Mutating an antibody Fv against a BLUF domain protein

Our target is a BLUF domain-containing protein from an unclassified Stenotrophomonas, or possibly one domain of it: MPIQAISYTSRASPALGLDAVDQLARSAAAFNVQAGVTGLLLFDGSRFLQYLEGPRDGMAVVFARVQNSRSHFDLAELGRGFPGRRFFPYWSMQLLPAEPSDIHGVADADWSRLVLRKSRDEGEPESGVERLARLTVPHWVDRPLAP

Our starting binder is an antibody Fv: VH: EVQLVQSGPELKKPGASVKVSCKASGYSFKYNLMNWVRQAPGQGLEWMGWIITDTGEPTYADDFKGRFVFSLDTSVSTAYLQISSLKAEDTAVYYCERYSRDDNWGQGTLVTVSS VL: DIQVTQSPSSLSASVGDRVTITCITSTDIGYNLNWYQQKPGKVPKLLISGTSLLQPGVPSRFSGSGSGTDFTLTISSLQPEDVATYYCLQETFLSWTFGQGTKVEIK

Structure prediction before any mutation:
Amino acid sequence: MPIQAISYTSRASPALGLDAVDQLARSAAAFNVQAGVTGLLLFDGSRFLQYLEGPRDGMAVVFARVQNSRSHFDLAELGRGFPGRRFFPYWSMQLLPAEPSDIHGVADADWSRLVLRKSRDEGEPESGVERLARLTVPHWVDRPLAP
Amino acid sequence: EVQLVQSGPELKKPGASVKVSCKASGYSFKYNLMNWVRQAPGQGLEWMGWIITDTGEPTYADDFKGRFVFSLDTSVSTAYLQISSLKAEDTAVYYCERYSRDDNWGQGTLVTVSS
Amino acid sequence: DIQVTQSPSSLSASVGDRVTITCITSTDIGYNLNWYQQKPGKVPKLLISGTSLLQPGVPSRFSGSGSGTDFTLTISSLQPEDVATYYCLQETFLSWTFGQGTKVEIK
């Protein structure tokens, strides 16, 4: 099955406490593993940025849950497509603490292409996936590798 | 305002078929799930399955694999439940339910199967 | 499909009593459990999603807790308008399952 990917930003609902965000991420992880969906969730205290990837049927259901969640509002899609492989297969949903500048930086990256390159041609902008990948580096040591 | 309007009650004989409709309005039908839920008289709620309104792909609970078929007509934002080879134990209220933060249920369709 | 055991099947309590309803699932579902209320002759109404997230307009006497396989709905002070049947619903990608329901009545 081709891998679909979707990324978006949103504003966290003001009623959320820190425990609720943790529960949200754990609920997403439990659901998403069955859907074959992997991804990342950045949270800076007021905003989310999420990247999701998986088979089309799993993505359809998972993204329907995202769109209908009361945990956030003002969703703005950054990009979607069929990148041909997973970029973050290790987590069904990994919550990453972030600074506002991290979310801003990832959101301002190039989302017209869903790529993770070893090297870029001179002048090519960094992709959103490449910026996300840099933010995952501190978390690699403590997480099991996916197949 | 989101509304799910179901077709009216049905009285059927064993062996017949029935098709229940659920017309949606007030939201974008695409990128959603439509659930079907059964409630036999005096009994609890049973999740029958869902249909992905983007892809038309249905998923059925184990007890509803076979005679129960979900379908869509996206041109009129309508989901359908078809039950073939009706049995007396199919007598129930059938609900459609949009998976939604606002929790949208159809009014229910009573299907009565009697000889 | 995932099995859900809801208990008790019915209960009778006085106005002001604390009421506790439990659901146990056959496998770990994280926090993916909802609670519904159904009053006689009415369609079901979502009270709590994601184990503990109260829907708008639901009185604060309702709360949900738990994780993994064990989940609880609590009514801290039962009111006459809370007479209803309550259902949990487990939500996983492969299937959803309602508990059998708990009928709550006033003594």

The site is mostly helical, covering the target's surface from Q23 to A35 and from R56 to N68, along with the loop from S69 to H72. Binder residues carry H: or L: for the heavy or light chain and are numbered sequentially along each, while target residues have no prefix. Every structure here is a model, and every effect on binding is computed from it rather than measured. Each mutant is built on and compared with the best design so far, which we call the reference.

1. Would H:E57K + L:L94R hurt the binder's grip on the target? No, it is predicted to improve it. In CDR-H2, H:E57 holds a negative charge against the target's negative D57. Lysine keeps the packing and turns that repulsion into a salt bridge, while nearby H:T55 gains a hydrogen bond to D57. In CDR-L3, arginine rests against Q34 just as leucine does. The charge reversal is the likelier explanation, but the mutations arrive together, so we cannot divide the credit. Both are carried forward in the new reference.

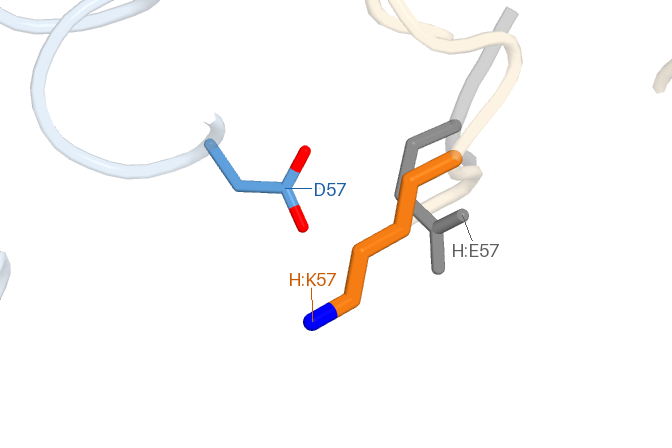
H:E57K beside the target's D57, with the old side chain in gray, the new one in orange and the target in blue. In every panel, a dashed line is a polar contact in that particular model; a bond that most other predictions lack is treated as absent in the text.

2. How should we rate H:R101Y + L:R94N as a change to binding? Very harmful, by the prediction. In the reference, H:R101 of CDR-H3 lies along N68 and R70, hydrogen bonding to them through its backbone and also to the backbone of S69, while L:R94 touches Q34. The mutant cannot be placed on the target with any confidence, so we have no new contacts to read and cannot tell which mutation is responsible.

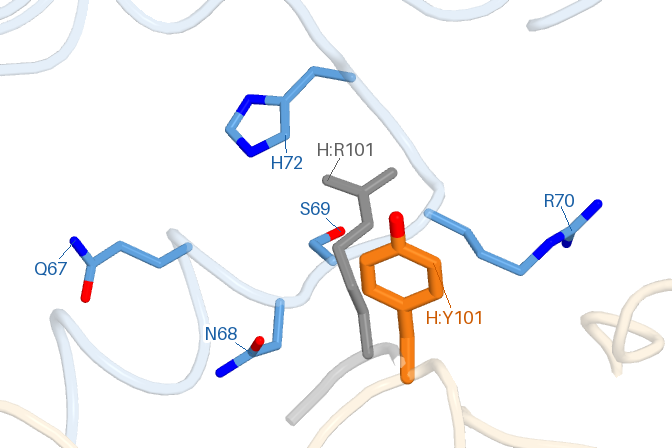
H:R101Y with the target's Q67, N68, S69, R70 and H72.

3. Is L:R94T harmful or helpful? Neither, according to the model. The short threonine only grazes Q34, where arginine packs against it, and L:Y31 loses a hydrogen bond to Q23. Apparently this position can do without a long, positively charged side chain. With nothing gained, the reference keeps its arginine.

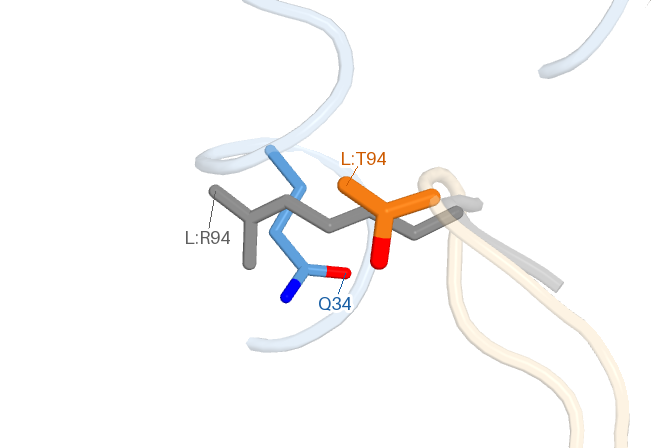
L:R94T next to the target's Q34.

4. Does L:G30S tend to improve or spoil binding? It is predicted to improve it. This CDR-L1 glycine hardly reaches S27, whereas serine packs against that residue and hydrogen bonds to its backbone. A small polar side chain seems to suit the spot, adding contact with little bulk. Although neighboring L:Y31 gives up hydrogen bonds to Q23 and S27, the balance is favorable, and L:S30 joins the reference.

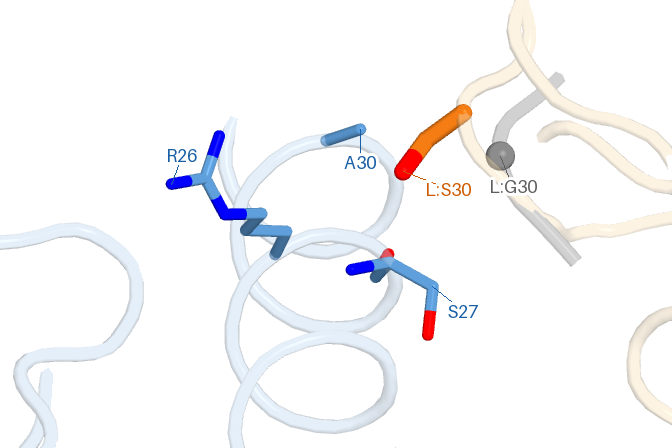
L:G30S with the target's R26, S27 and A30.

5. Is binding diminished in H:D54M + H:D102Y? Yes, the model has it diminished. Each aspartate pairs with a target arginine, H:D54 in CDR-H2 with R56 and H:D102 in CDR-H3 with R70. Methionine settles against A60 instead, and tyrosine finds no lasting partner. H:R101 also loses its backbone hydrogen bonds to N68 and R70. A little hydrophobic contact is probably poor payment for the lost salt bridges, though we cannot say which loss matters more.

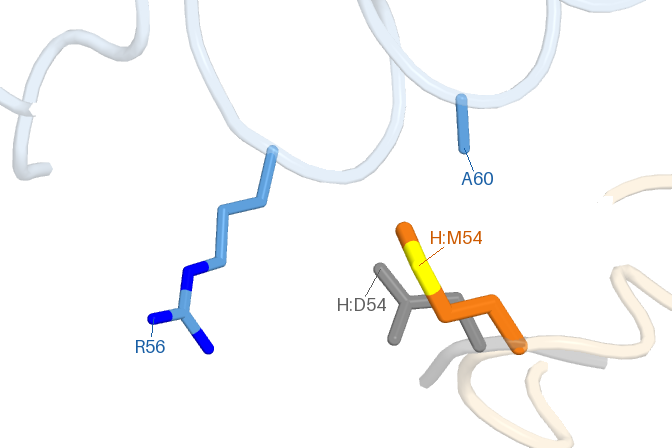
H:D54M with the target's R56 and A60.

6. After L:N32I, does binding go down? Yes, it is expected to. The asparagine in CDR-L1 ties the helical stretches of the site together, hydrogen bonding to the backbone of S27 and to R65. Isoleucine is similar in size but has no polar group, and it merely brushes S27, F31 and R65. New packing of L:L53 against R70 and S71 does not compensate. Since this is a single mutation, we can reasonably infer that the position needs its hydrogen bonds.

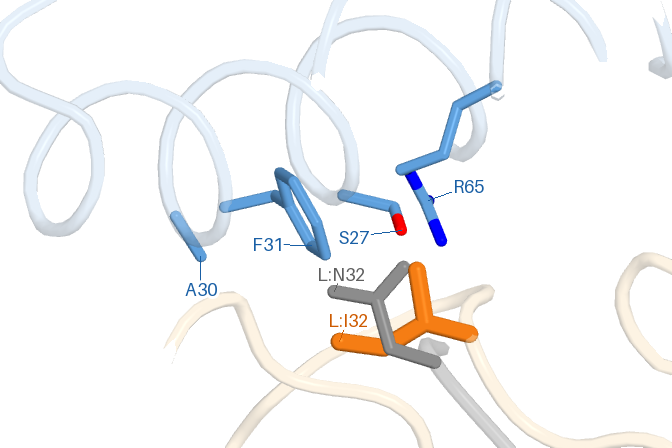
L:N32I among the target's S27, A30, F31 and R65.

7. Would H:R101W + L:F93N loosen the binder's grip? Yes, the prediction is a severe weakening. In the reference, L:F93 of CDR-L3 nestles among F31, Q34, A35, G58 and V61, a largely nonpolar patch that suits an aromatic ring. Asparagine is smaller and polar, while tryptophan brings a bulky ring to where H:R101 follows the target's loop. Either could be disruptive, but no reliable binding arrangement emerges to show us.

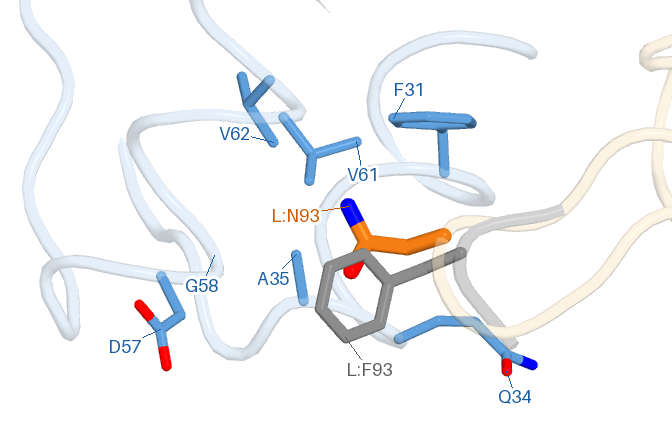
L:F93N with the target's F31, Q34, A35, D57, G58, V61 and V62.

8. What rating does H:D102E + L:T92F earn? Very harmful, as modelled. Glutamate keeps the charge of H:D102, yet it scarcely meets R70 and the salt bridge is gone. In CDR-L3, phenylalanine packs against A30 and Q34, where threonine only skims F31 and Q34. Next door, however, L:F93 loses its backbone hydrogen bond to Q34 and its contact with G58. The added ring may push its neighbor out of place, and the longer acid may fit poorly, but their shares of the damage are unknown.

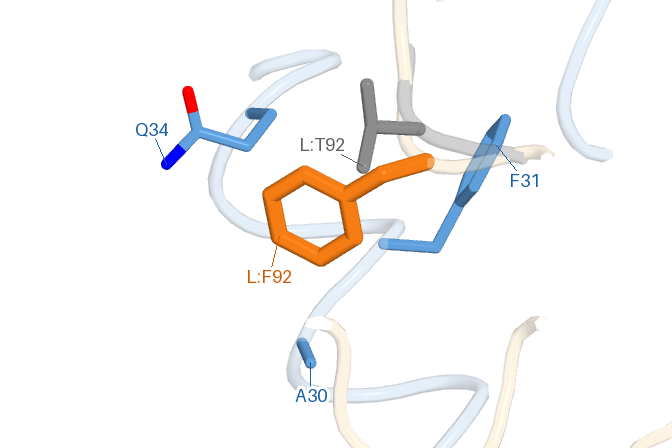
L:T92F with the target's A30, F31 and Q34.

9. Is L:R94N by itself harmful or helpful? Harmful, the model suggests. Arginine leans on Q34, and asparagine makes no consistent contact with the target. Yet threonine is tolerated with only a faint touch, so lost packing does not fully explain the result. The drop is smaller than in mutant 2, hinting that H:R101Y adds harm there, although the reference has since changed.

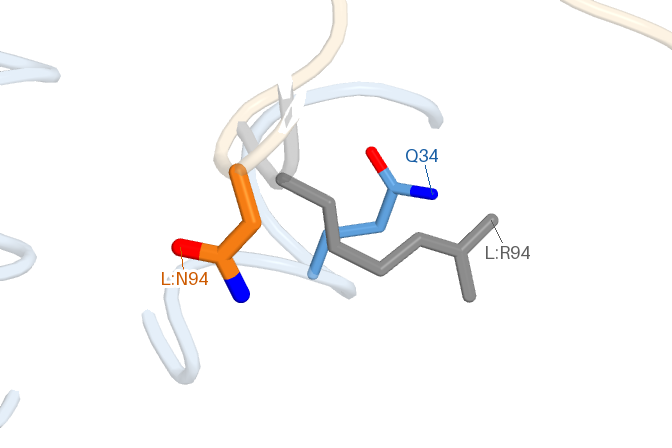
L:R94N next to the target's Q34.

10. Does H:D54E + H:R101F tend to improve binding or spoil it? It is predicted to spoil it. Glutamate preserves the salt bridge to R56, but adjacent H:T55 loses its hold on R56 and D57. Phenylalanine packs along N68, S69 and R70 and keeps a backbone hydrogen bond with N68, without arginine's bonds to S69, R70 and H72. Removing a positive charge beside R70 ought to help, so the lost contacts probably outweigh that relief. Either mutation could be responsible.

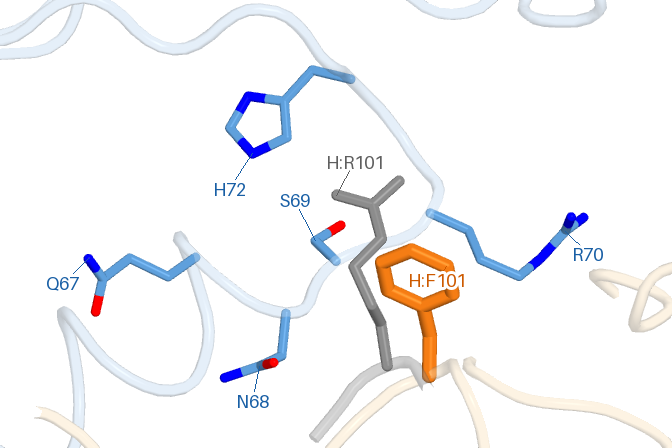
H:R101F with the target's Q67, N68, S69, R70 and H72.

11. Is binding diminished with L:R94K? No, predicted binding is about the same. Lysine retains the positive charge but touches Q34 only lightly. Taken with threonine, it suggests that close packing on Q34 from this position is optional. The reference is unchanged.

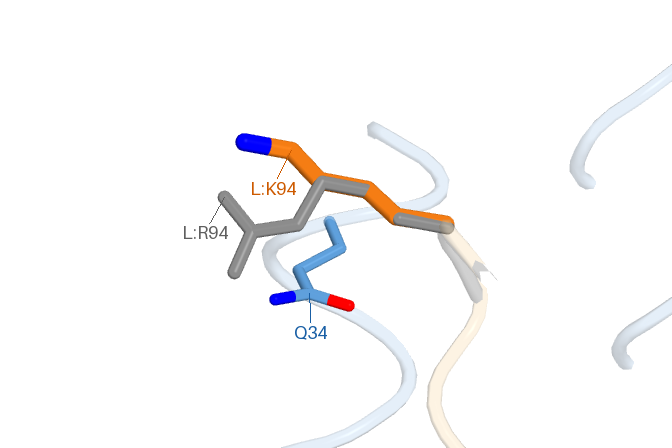
L:R94K next to the target's Q34.

12. With H:S28T + L:R94N, does binding go down? Yes, in the model it does. Neither serine nor threonine at this CDR-H1 position has a stable contact with the target, and asparagine again lets go of Q34. H:I52 picks up contact with A60, to no avail. Because L:R94N alone gives a similar decline, it is probably enough to account for this one.

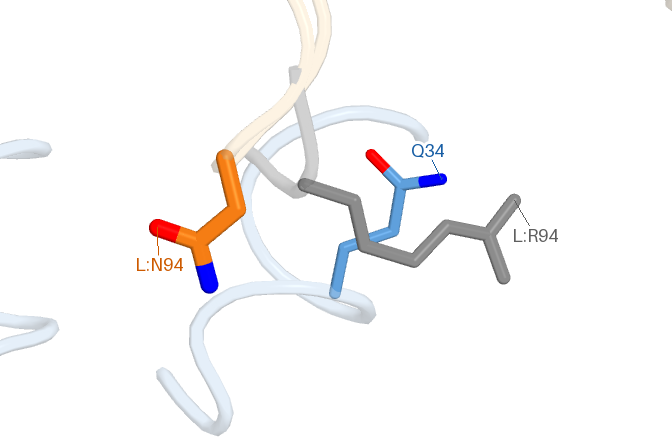
L:R94N alongside the target's Q34.

13. Would H:D54N + H:D102R hurt the grip on the target? Yes, it is expected to weaken it. Asparagine has the shape of aspartate without the charge, and its salt bridge to R56 gives way to glancing contact with R56 and A60. Arginine replaces the partner of R70 with a like charge and makes no sustained contact. As in mutant 5, the backbone hydrogen bonds of H:R101 disappear too. This again suggests that the target's arginines favor acidic partners, without separating the two positions.

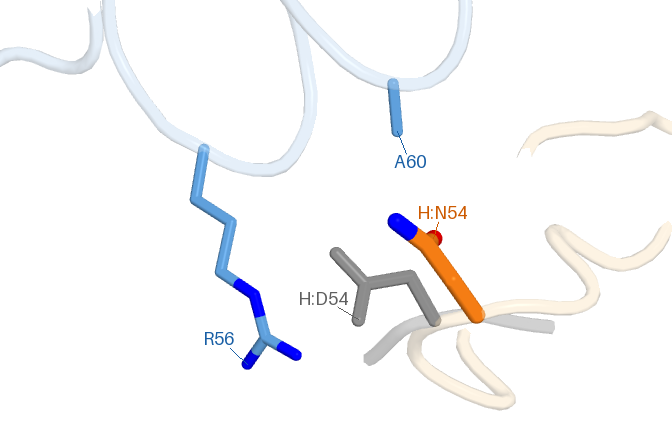
H:D54N with the target's R56 and A60.

14. How should we rate H:Y99F + H:R101G? Neutral, going by the prediction. In CDR-H3, phenylalanine keeps the backbone hydrogen bond of H:Y99 to N68 but not its packing on A64 and R65. Glycine is left barely in reach of N68 and R70. Meanwhile H:Y31 and H:N32 form new hydrogen bonds to Q67 and N68 respectively, which may offset the losses, as may removing the like charge near R70. Arginine is thus dispensable here, at least in this pairing, but the reference stands.

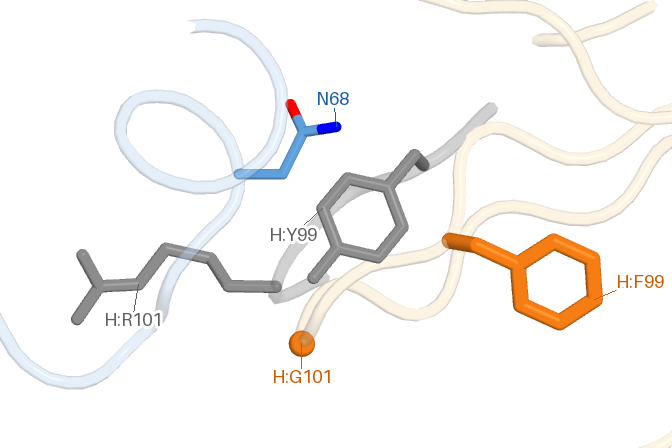
H:Y99F + H:R101G near the target's N68, with the old binder laid onto the new pose.

The best design overall is mutant 4, which carries H:E57K + L:G30S + L:L94R and is predicted to bind far better than the start, with a confidently modelled interface: VH: EVQLVQSGPELKKPGASVKVSCKASGYSFKYNLMNWVRQAPGQGLEWMGWIITDTGKPTYADDFKGRFVFSLDTSVSTAYLQISSLKAEDTAVYYCERYSRDDNWGQGTLVTVSS VL: DIQVTQSPSSLSASVGDRVTITCITSTDISYNLNWYQQKPGKVPKLLISGTSLLQPGVPSRFSGSGSGTDFTLTISSLQPEDVATYYCLQETFRSWTFGQGTKVEIK

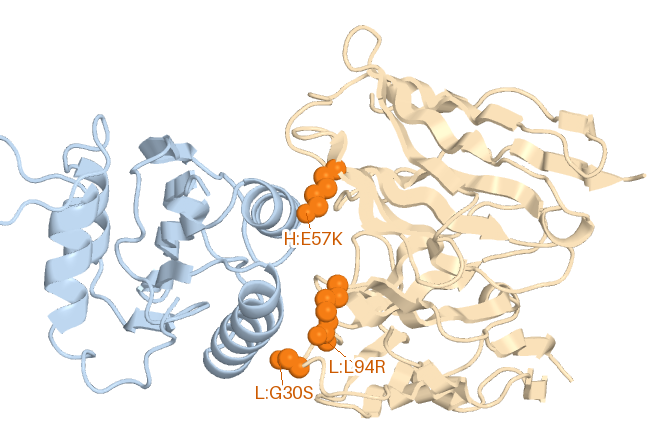
The whole final complex, with the target in pale blue, the binder in pale orange and the side chains that differ from the start as orange spheres.

So what does this target want from a binder? The predictions favor matched charges: lysine at H:57 facing D57, and aspartates at H:54 and H:102 facing R56 and R70, though each is tested only in combination. The clearest single-mutation evidence is for small hydrogen-bonding side chains in CDR-L1, with serine at L:30 meeting S27 and asparagine at L:32 linking S27 to R65. The modelled nonpolar core rests on the ring of L:F93 between F31 and V61, with H:L33, H:W50 and H:I52 also covering V61. L:E91 pairs with R65, though neither it nor those heavy-chain residues are varied here.

The predictions allow arginine, lysine or threonine at L:94, but disfavor asparagine there and isoleucine at L:32. With less certainty, since these come in pairs, they also argue against aromatic rings at H:101 or L:92, a small polar residue at L:93, and replacing the aspartates at H:54 and H:102, even with glutamate.